The target was a putative nucleic acid-binding protein from Thermococcus that contains a PIN domain. Its binding site spanned several helices and adjoining loops, mixing nonpolar side chains with charged and polar ones.

Target sequence: MRVILDTSVLAKALLLPRKGLPEDIYQRELETHRKAKLVVKLCDNHKVSLPRAGLVEIASVLRRNGHRDVIPQVVESLSISYSVIGEDEIFEEALDVASLTGASGFDTYFIALAKLMGGLLITDDVKMARHAESIGVTPLLLRETTEEHLRDVLSPP

Starting minibinder, 65 residues: MSKEEAKSRALNIIKERYGEGLLGKLLYFFLEFAINEEHLEKLAELETEEDVIKYFFESLKEYKK

Predicted starting complex, target first:
Amino acid sequence: MRVILDTSVLAKALLLPRKGLPEDIYQRELETHRKAKLVVKLCDNHKVSLPRAGLVEIASVLRRNGHRDVIPQVVESLSISYSVIGEDEIFEEALDVASLTGASGFDTYFIALAKLMGGLLITDDVKMARHAESIGVTPLLLRETTEEHLRDVLSPP
Amino acid sequence: MSKEEAKSRALNIIKERYGEGLLGKLLYFFLEFAINEEHLEKLAELETEEDVIKYFFESLKEYKK
């Protein structure tokens, strides 16, 4: 199947939740970390796409978490393993998404790409999921799903 | 066990748990670039696969500066 992967999912797969969170919030985020790792693993069997801006987002997250040294390898591996789509190909649809939803600039590119490709948008961002739903793009919101459902949806053919 | 043996063990555990696909490759880069000598000393003391995985991810969030 075709998947559009939000970079927040990639970041959560690579990093534990931040320190200092209240225990109940930390445990919820830890579960999301586990689900994120499962998604990235299962996506090896699917066609995954993301906007080129997603590479910039993951680089920024890695830098803020003290992992500057791995950024070149991470960006290169994502570019090899996933289909990275340039802004020119998405812009007109992203403009329409923005006009209809008011989503942030980065969010519009993920939603628009999912719409253009007819793909499943996987995210843990509630706002991105709500905007996608409002215009007929099917989201999979990581915090509201189960590992069992992820294995079913993303199973190898 | 030696630091080199500890690193090799951690790598094998990552490959067995997460595969040789994208996730496994990305976590390998973290083992190479983010895990320091102090981390390797601790990894060498751990007895179970689950403890190695837990400490590995904890060390990534403890990396400062």

Every structure and outcome here was computed, and none rested on a laboratory measurement of binding.

At the start, binder helix 2 laid L22, L23, L26, F29, F30 and F33 across a target surface that included L14, V40, V70 and V74. Binder helices 1 and 4 both reached target K37, while the binder's C-terminal loop met target L16 and G66. Each variant was made from the best design so far and compared with it.

The first variant combined L to N at position 22 with E to R at position 62, and was computed to be strongly unfavorable. Binder L22 had rested against target S77, L78, S81 and Y82, with a backbone hydrogen bond to D44, whereas binder E62 only grazed target K19. No reliable bound arrangement emerged. A polar amide may have been a poor substitute for leucine in that partly nonpolar patch.

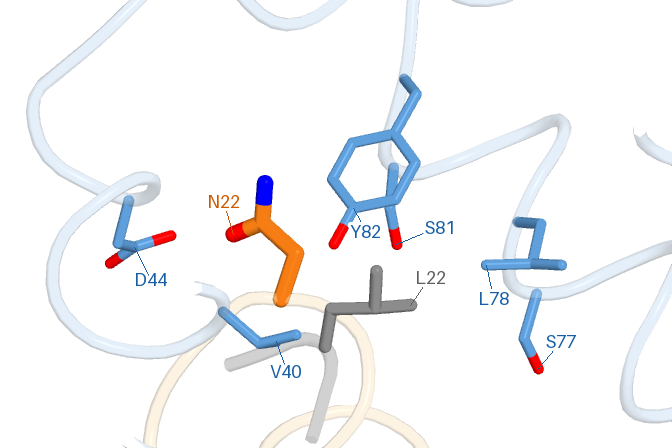
L to N at position 22 near target D44, L78 and Y82, with the old side chain gray, the new one orange and target residues blue. Dashes in these pictures mark polar contacts in a single prediction; the description keeps to bonds found in a majority of the models.

G to K at position 21, L to Y at position 23 and Y to T at position 63 together gave a very unfavorable prediction. Binder G21, in a loop, had brushed target D44, binder L23 had met target K37 and V40, and binder Y63 had touched target G66. Extra bulk near the start of helix 2 could have caused crowding, but the new placement was too uncertain to tell.

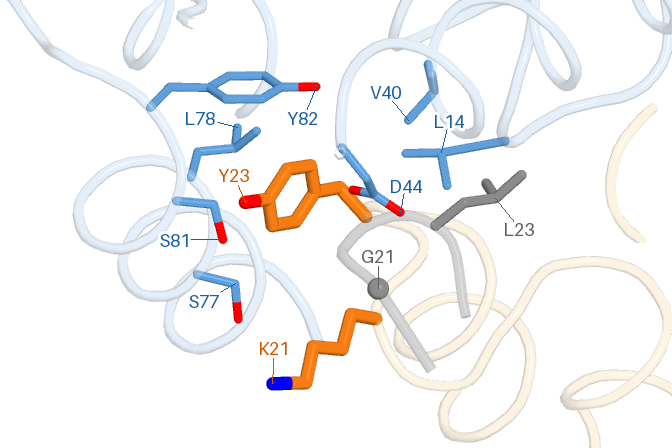
L to Y at position 23 and G to K at position 21, overlaid on the earlier pose near target V40 and D44.

Next came F to Y at position 30, F to V at position 57 and Y to H at position 63, computed to be highly unfavorable. Binder F30 had nestled among target L14, L62, H67 and V70, and binder F57, on helix 4, against target L16, H33 and K37. The new contacts could not be established. Burying a hydroxyl and shrinking a large nonpolar side chain were both plausible costs.

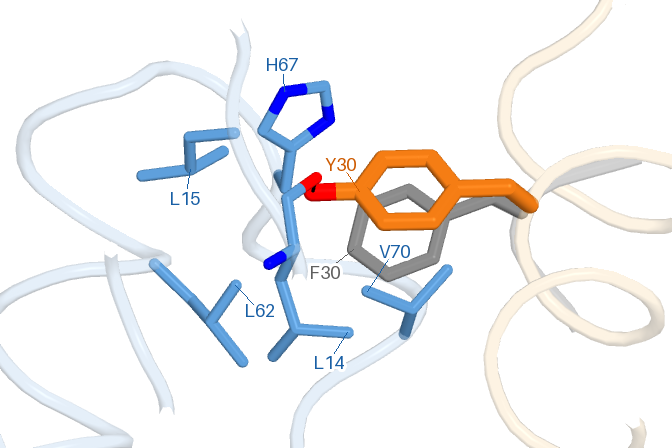
F to Y at position 30 among target L14, L62, H67 and V70.

With L to K at position 22, L to I at position 23 and F to Y at position 57, the computed effect was sharply unfavorable. All three original residues had supplied nonpolar contact, and the variant found no dependable fit. Lysine would have brought a charge toward target L78 and Y82, although the two milder substitutions could also have contributed.

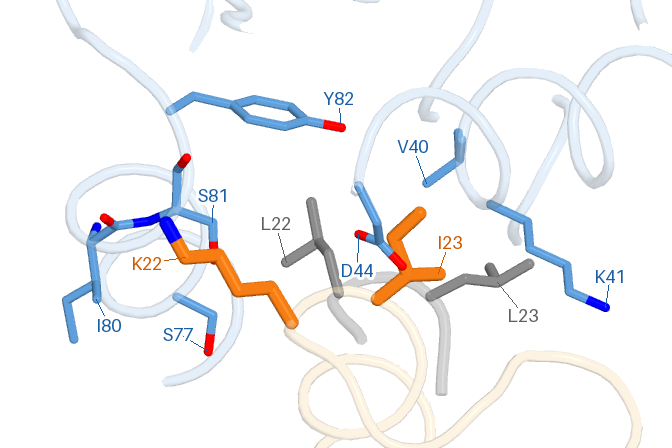
L to K at position 22 and L to I at position 23, overlaid on the earlier pose near target V40, D44 and Y82.

F to N at position 33, paired with F to D at position 57, was computed to be unfavorable. Binder position 33 traded packing against target D69, V70 and Q73 for a hydrogen bond to Q73. Binder D57 formed a salt bridge with target K37 but gave up the ring's contacts with L16 and H33. On helix 1, binder R17 and Y18 lost their hold on target K41 and K37, respectively. The new polar bonds apparently did not repay these losses.

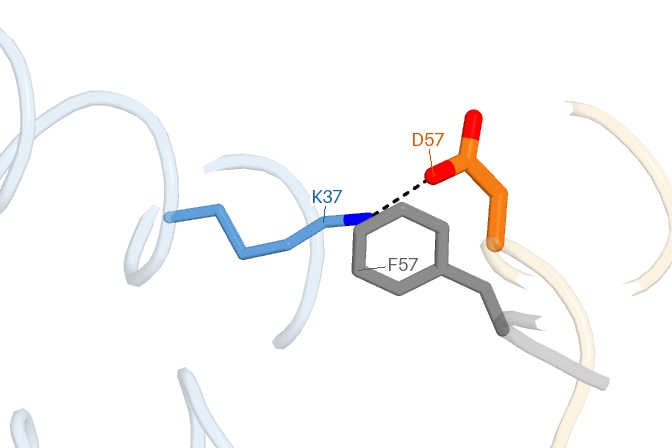
F to D at position 57 beside target K37, with the old binder overlaid on the new pose.

A variant carrying L to A at position 23 and K to R at position 61 was predicted to be very unfavorable, and its position on the target was unresolved. Alanine probably could not fill the space leucine had occupied beside target K37 and V40. Arginine kept the charge of binder K61, which had leaned on target L16, but its own effect was not isolated.

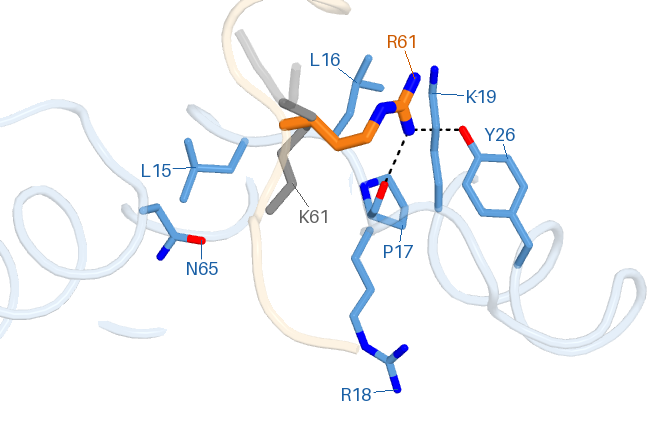
K to R at position 61 near target L16, P17 and K19.

Y to W at position 18 and K to W at position 61 were jointly computed to be strongly unfavorable. Binder Y18 had both packed against and hydrogen-bonded to target K37, while binder K61 had met target L16. No trustworthy complex resulted, perhaps because the large indole rings fitted poorly or the tyrosine hydroxyl was missed.

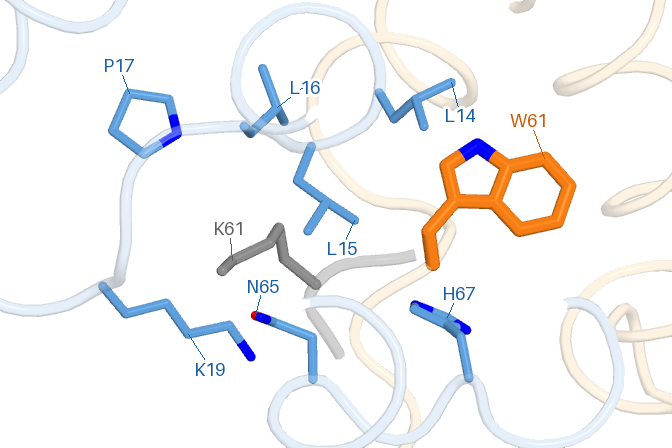
K to W at position 61, overlaid on the earlier pose near target L15, L16 and P17.

For F to N at position 30 with L to Y at position 60, the prediction was highly unfavorable. Both original residues had touched target H67, with binder L60 also bonding to it through its backbone. The binding geometry became uncertain. A small, polar asparagine seemed unlikely to replace a ring between target L14, L62 and V70.

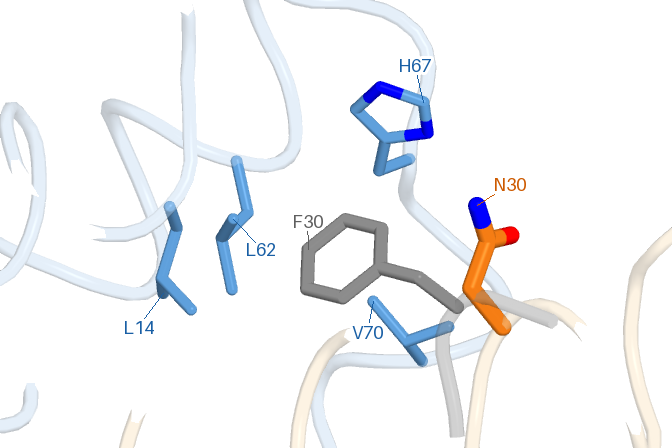
F to N at position 30, overlaid on the earlier pose among target L14, L62, H67 and V70.

L to E at position 22 accompanied L to I at position 23 in a variant computed to be very unfavorable. The leucines' contacts around target V40, L78 and Y82 gave way to no clear arrangement. Neutral polar, positive and negative replacements at binder position 22 had now all fared badly, suggesting a need for a nonpolar residue, though none was tested alone.

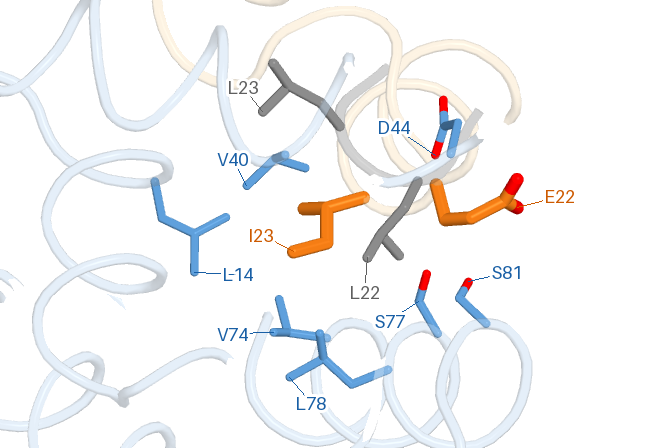
L to E at position 22 and L to I at position 23 near target V40, D44 and L78.

Combining L to W at position 23 with F to N at position 30 had a large unfavorable computed effect. The binder could not be placed reliably. Tryptophan may have overfilled the space by target K37 and V40, while asparagine may have left target L14 and L62 poorly covered.

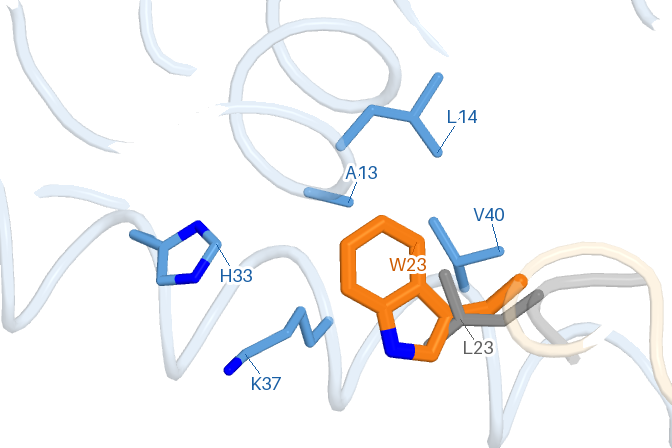
L to W at position 23, overlaid on the earlier pose near target L14, K37 and V40.

A to S at position 34, L to R at position 60 and Y to R at position 63 were computed to be roughly neutral together. On helix 2, binder S34 hydrogen-bonded to target H67, which alanine had scarcely reached. Neither arginine made lasting contact, so their predecessors' contacts with target H67 and G66 disappeared. The binder also shifted, and its Y18 stopped packing against target K37. Gains and losses may have cancelled, and the starting design was retained.

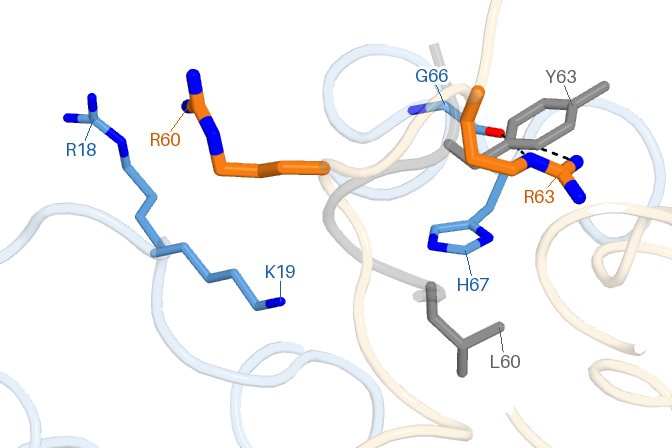
L to R at position 60 and Y to R at position 63 near target G66 and H67, with the old binder overlaid on the new pose.

R to K at position 17 plus L to Y at position 60 came out strongly unfavorable in the computation, with no convincing bound structure. Binder R17 had bonded to target K41 through its backbone, which lysine could in principle preserve. Tyrosine at position 60 had now appeared in two poor variants, hinting that its ring fitted badly beside target H67.

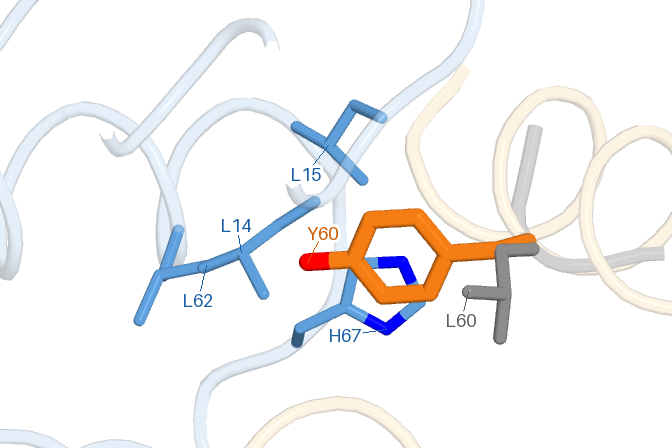
L to Y at position 60, overlaid on the earlier pose near target L15, L62 and H67.

F to I at position 29, paired with K to Q at position 61, was computed to be favorable. Where binder F29 had met only target Q73, the branched isoleucine also reached V70 and V74, well-matched nonpolar partners. Binder Q61 kept the contact with target L16, added K19 and hydrogen-bonded to the backbone of P17. These gains seemed to outweigh binder F33 losing target D69 and V70. Both substitutions were carried forward.

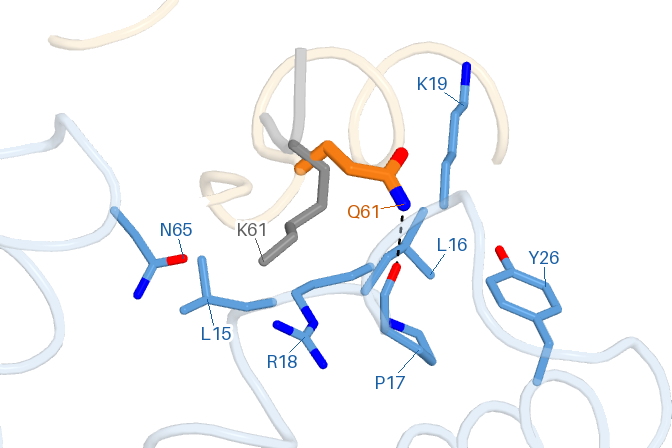
K to Q at position 61 near target L16, P17, K19 and Y26.

With L to Y at position 26 and F to M at position 57, the prediction was very unfavorable. Binder L26 had sat between target L14 and V74, where a larger ring with a hydroxyl may not have fitted. Flexible methionine may also have covered target L16, H33 and K37 less well than phenylalanine, but the complex was too ill-defined to check either idea.

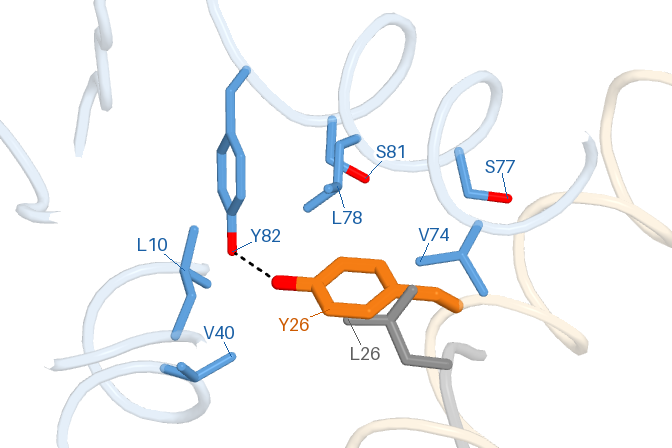
L to Y at position 26 near target V40, V74 and L78.

G to I at position 21 and F to H at position 33 were together computed to be strongly unfavorable. Binder I21 lay against target K41 and D44, where glycine had made little contact, and position 33 switched from target Q73 to V70. These contacts did not explain so large a setback.

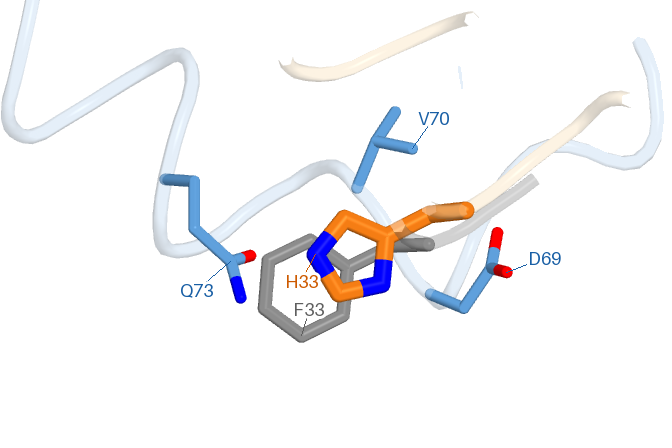
F to H at position 33 beside target D69, V70 and Q73.

Next came L to K at position 11 and K to Q at position 65, predicted to be favorable. Neither position, one in helix 1 and the other at the binder's C terminus, touched the target consistently before or after. The contacts offered no explanation, but both substitutions joined the best design so far.

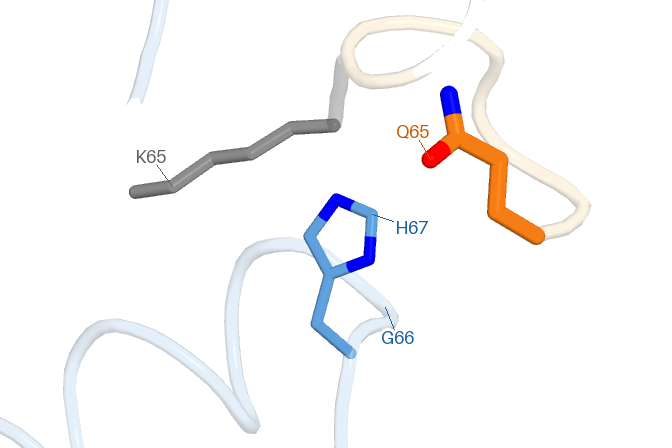
K to Q at position 65 with target G66 and H67, the old binder overlaid on the new pose.

A variant carrying Q to M at position 61 and Y to K at position 63 was computed to be unfavorable. Methionine touched target L14 but lost glutamine's hydrogen bond to the P17 backbone. Lysine reached target L15, whereas binder Y63 by then had no persistent contact. Both new residues made backbone-to-backbone bonds with target L16, and binder E62 and K64 gained bonds to target K19 and N65. However, binder R17, L23 and F30 lost target K41, V40 and L14, respectively, so the loop's gains may have come at the helices' expense.

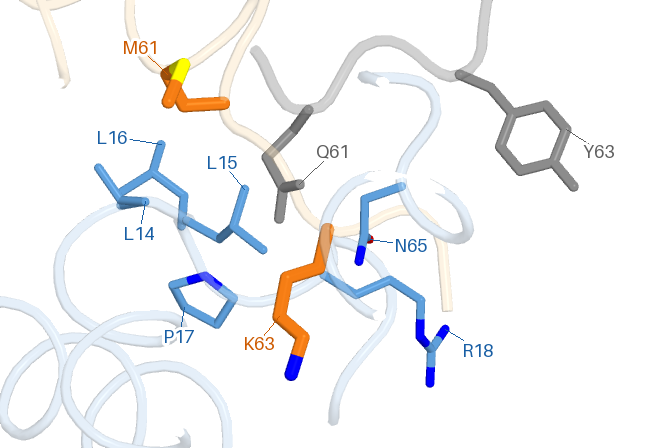
Q to M at position 61 and Y to K at position 63 near target L14, L15, L16 and P17.

A to S at position 34, L to I at position 60 and E to R at position 62 together had a favorable computed effect. Binder S34 again hydrogen-bonded to target H67, and binder I60 kept leucine's contacts with H67 while adding target L15. Unlike the disengaged glutamate, binder R62 lay against target L15, R18 and N65 and paired its backbone with that of L16, suggesting a role for shape more than charge. Binder F30 gained target L15 and binder F33 regained target D69 and V70, although binder L22 and F57 lost target L78 and L14, respectively. All three substitutions were kept, with none separable as the cause.

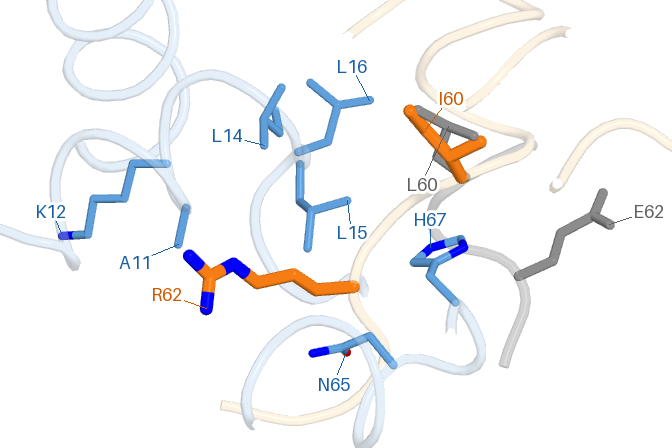
E to R at position 62 and L to I at position 60 near target L15, L16, N65 and H67, with the old binder overlaid on the new pose.

K to E at position 54 with Y to K at position 63 was computed to be about neutral. Position 54, on helix 4, had no regular target contact with either charge. In the best design so far, binder Y63 hydrogen-bonded to the backbones of target R64 and G66. Lysine lost those bonds but kept the contacts with target N65. Binder K64 and Q65 also lost contacts with this part of the target, while binder R62 gained packing against target L16. The outermost contacts thus seemed to matter little, and neither substitution was kept.

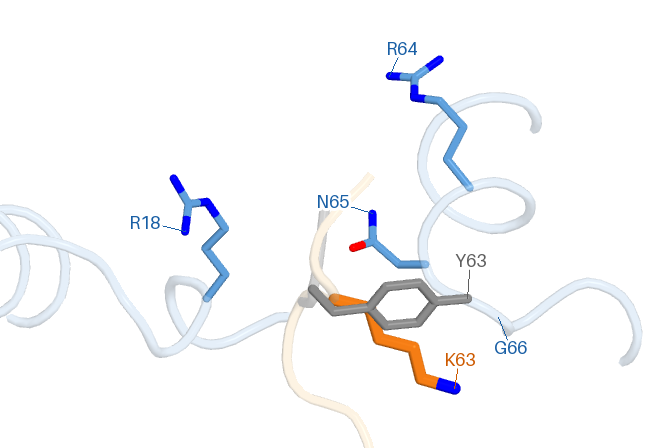
Y to K at position 63 near target R64, N65 and G66.

The best design overall carried L to K at position 11, F to I at position 29, A to S at position 34, L to I at position 60, K to Q at position 61, E to R at position 62 and K to Q at position 65. This set was computed to be strongly favorable relative to the start, with a confidently predicted interface.

Final sequence: MSKEEAKSRAKNIIKERYGEGLLGKLLYIFLEFSINEEHLEKLAELETEEDVIKYFFESIQRYKQ

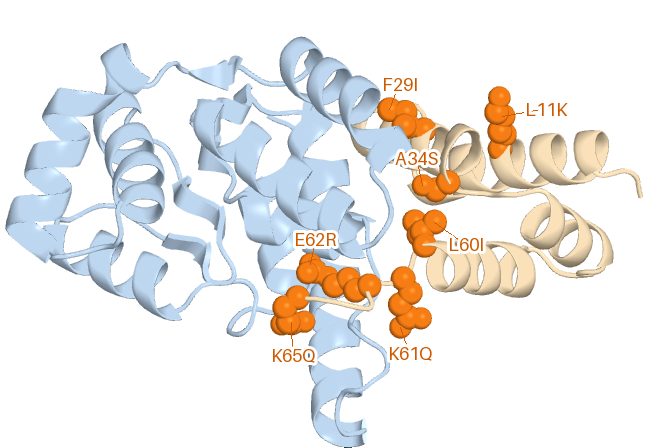
The whole final complex, with the target pale blue, the binder pale orange and side chains that differ from the start as orange spheres.

For this target, the predictions favored a nonpolar face on binder helix 2: leucines at positions 22, 23 and 26, isoleucine at 29, and phenylalanines at 30 and 33, covering the surface around target L14, V40, V70 and V74. The aromatic binder residues Y18 and F57 flanked target K37, while a small hydrogen-bonding side chain at 34 and an aliphatic one at 60 met target H67. Along the target loop from L15 to K19, the favored design placed an amide at 61 and a long arginine at 62.

Because substitutions always came in groups, each single-position preference remained an inference. The predictions argued against polar or charged replacements at binder positions 22, 30, 33 and 57, reshaping L23, and large rings at 26 or 60. They favored adding hydrogen bonds at the edges while keeping the central nonpolar packing largely intact.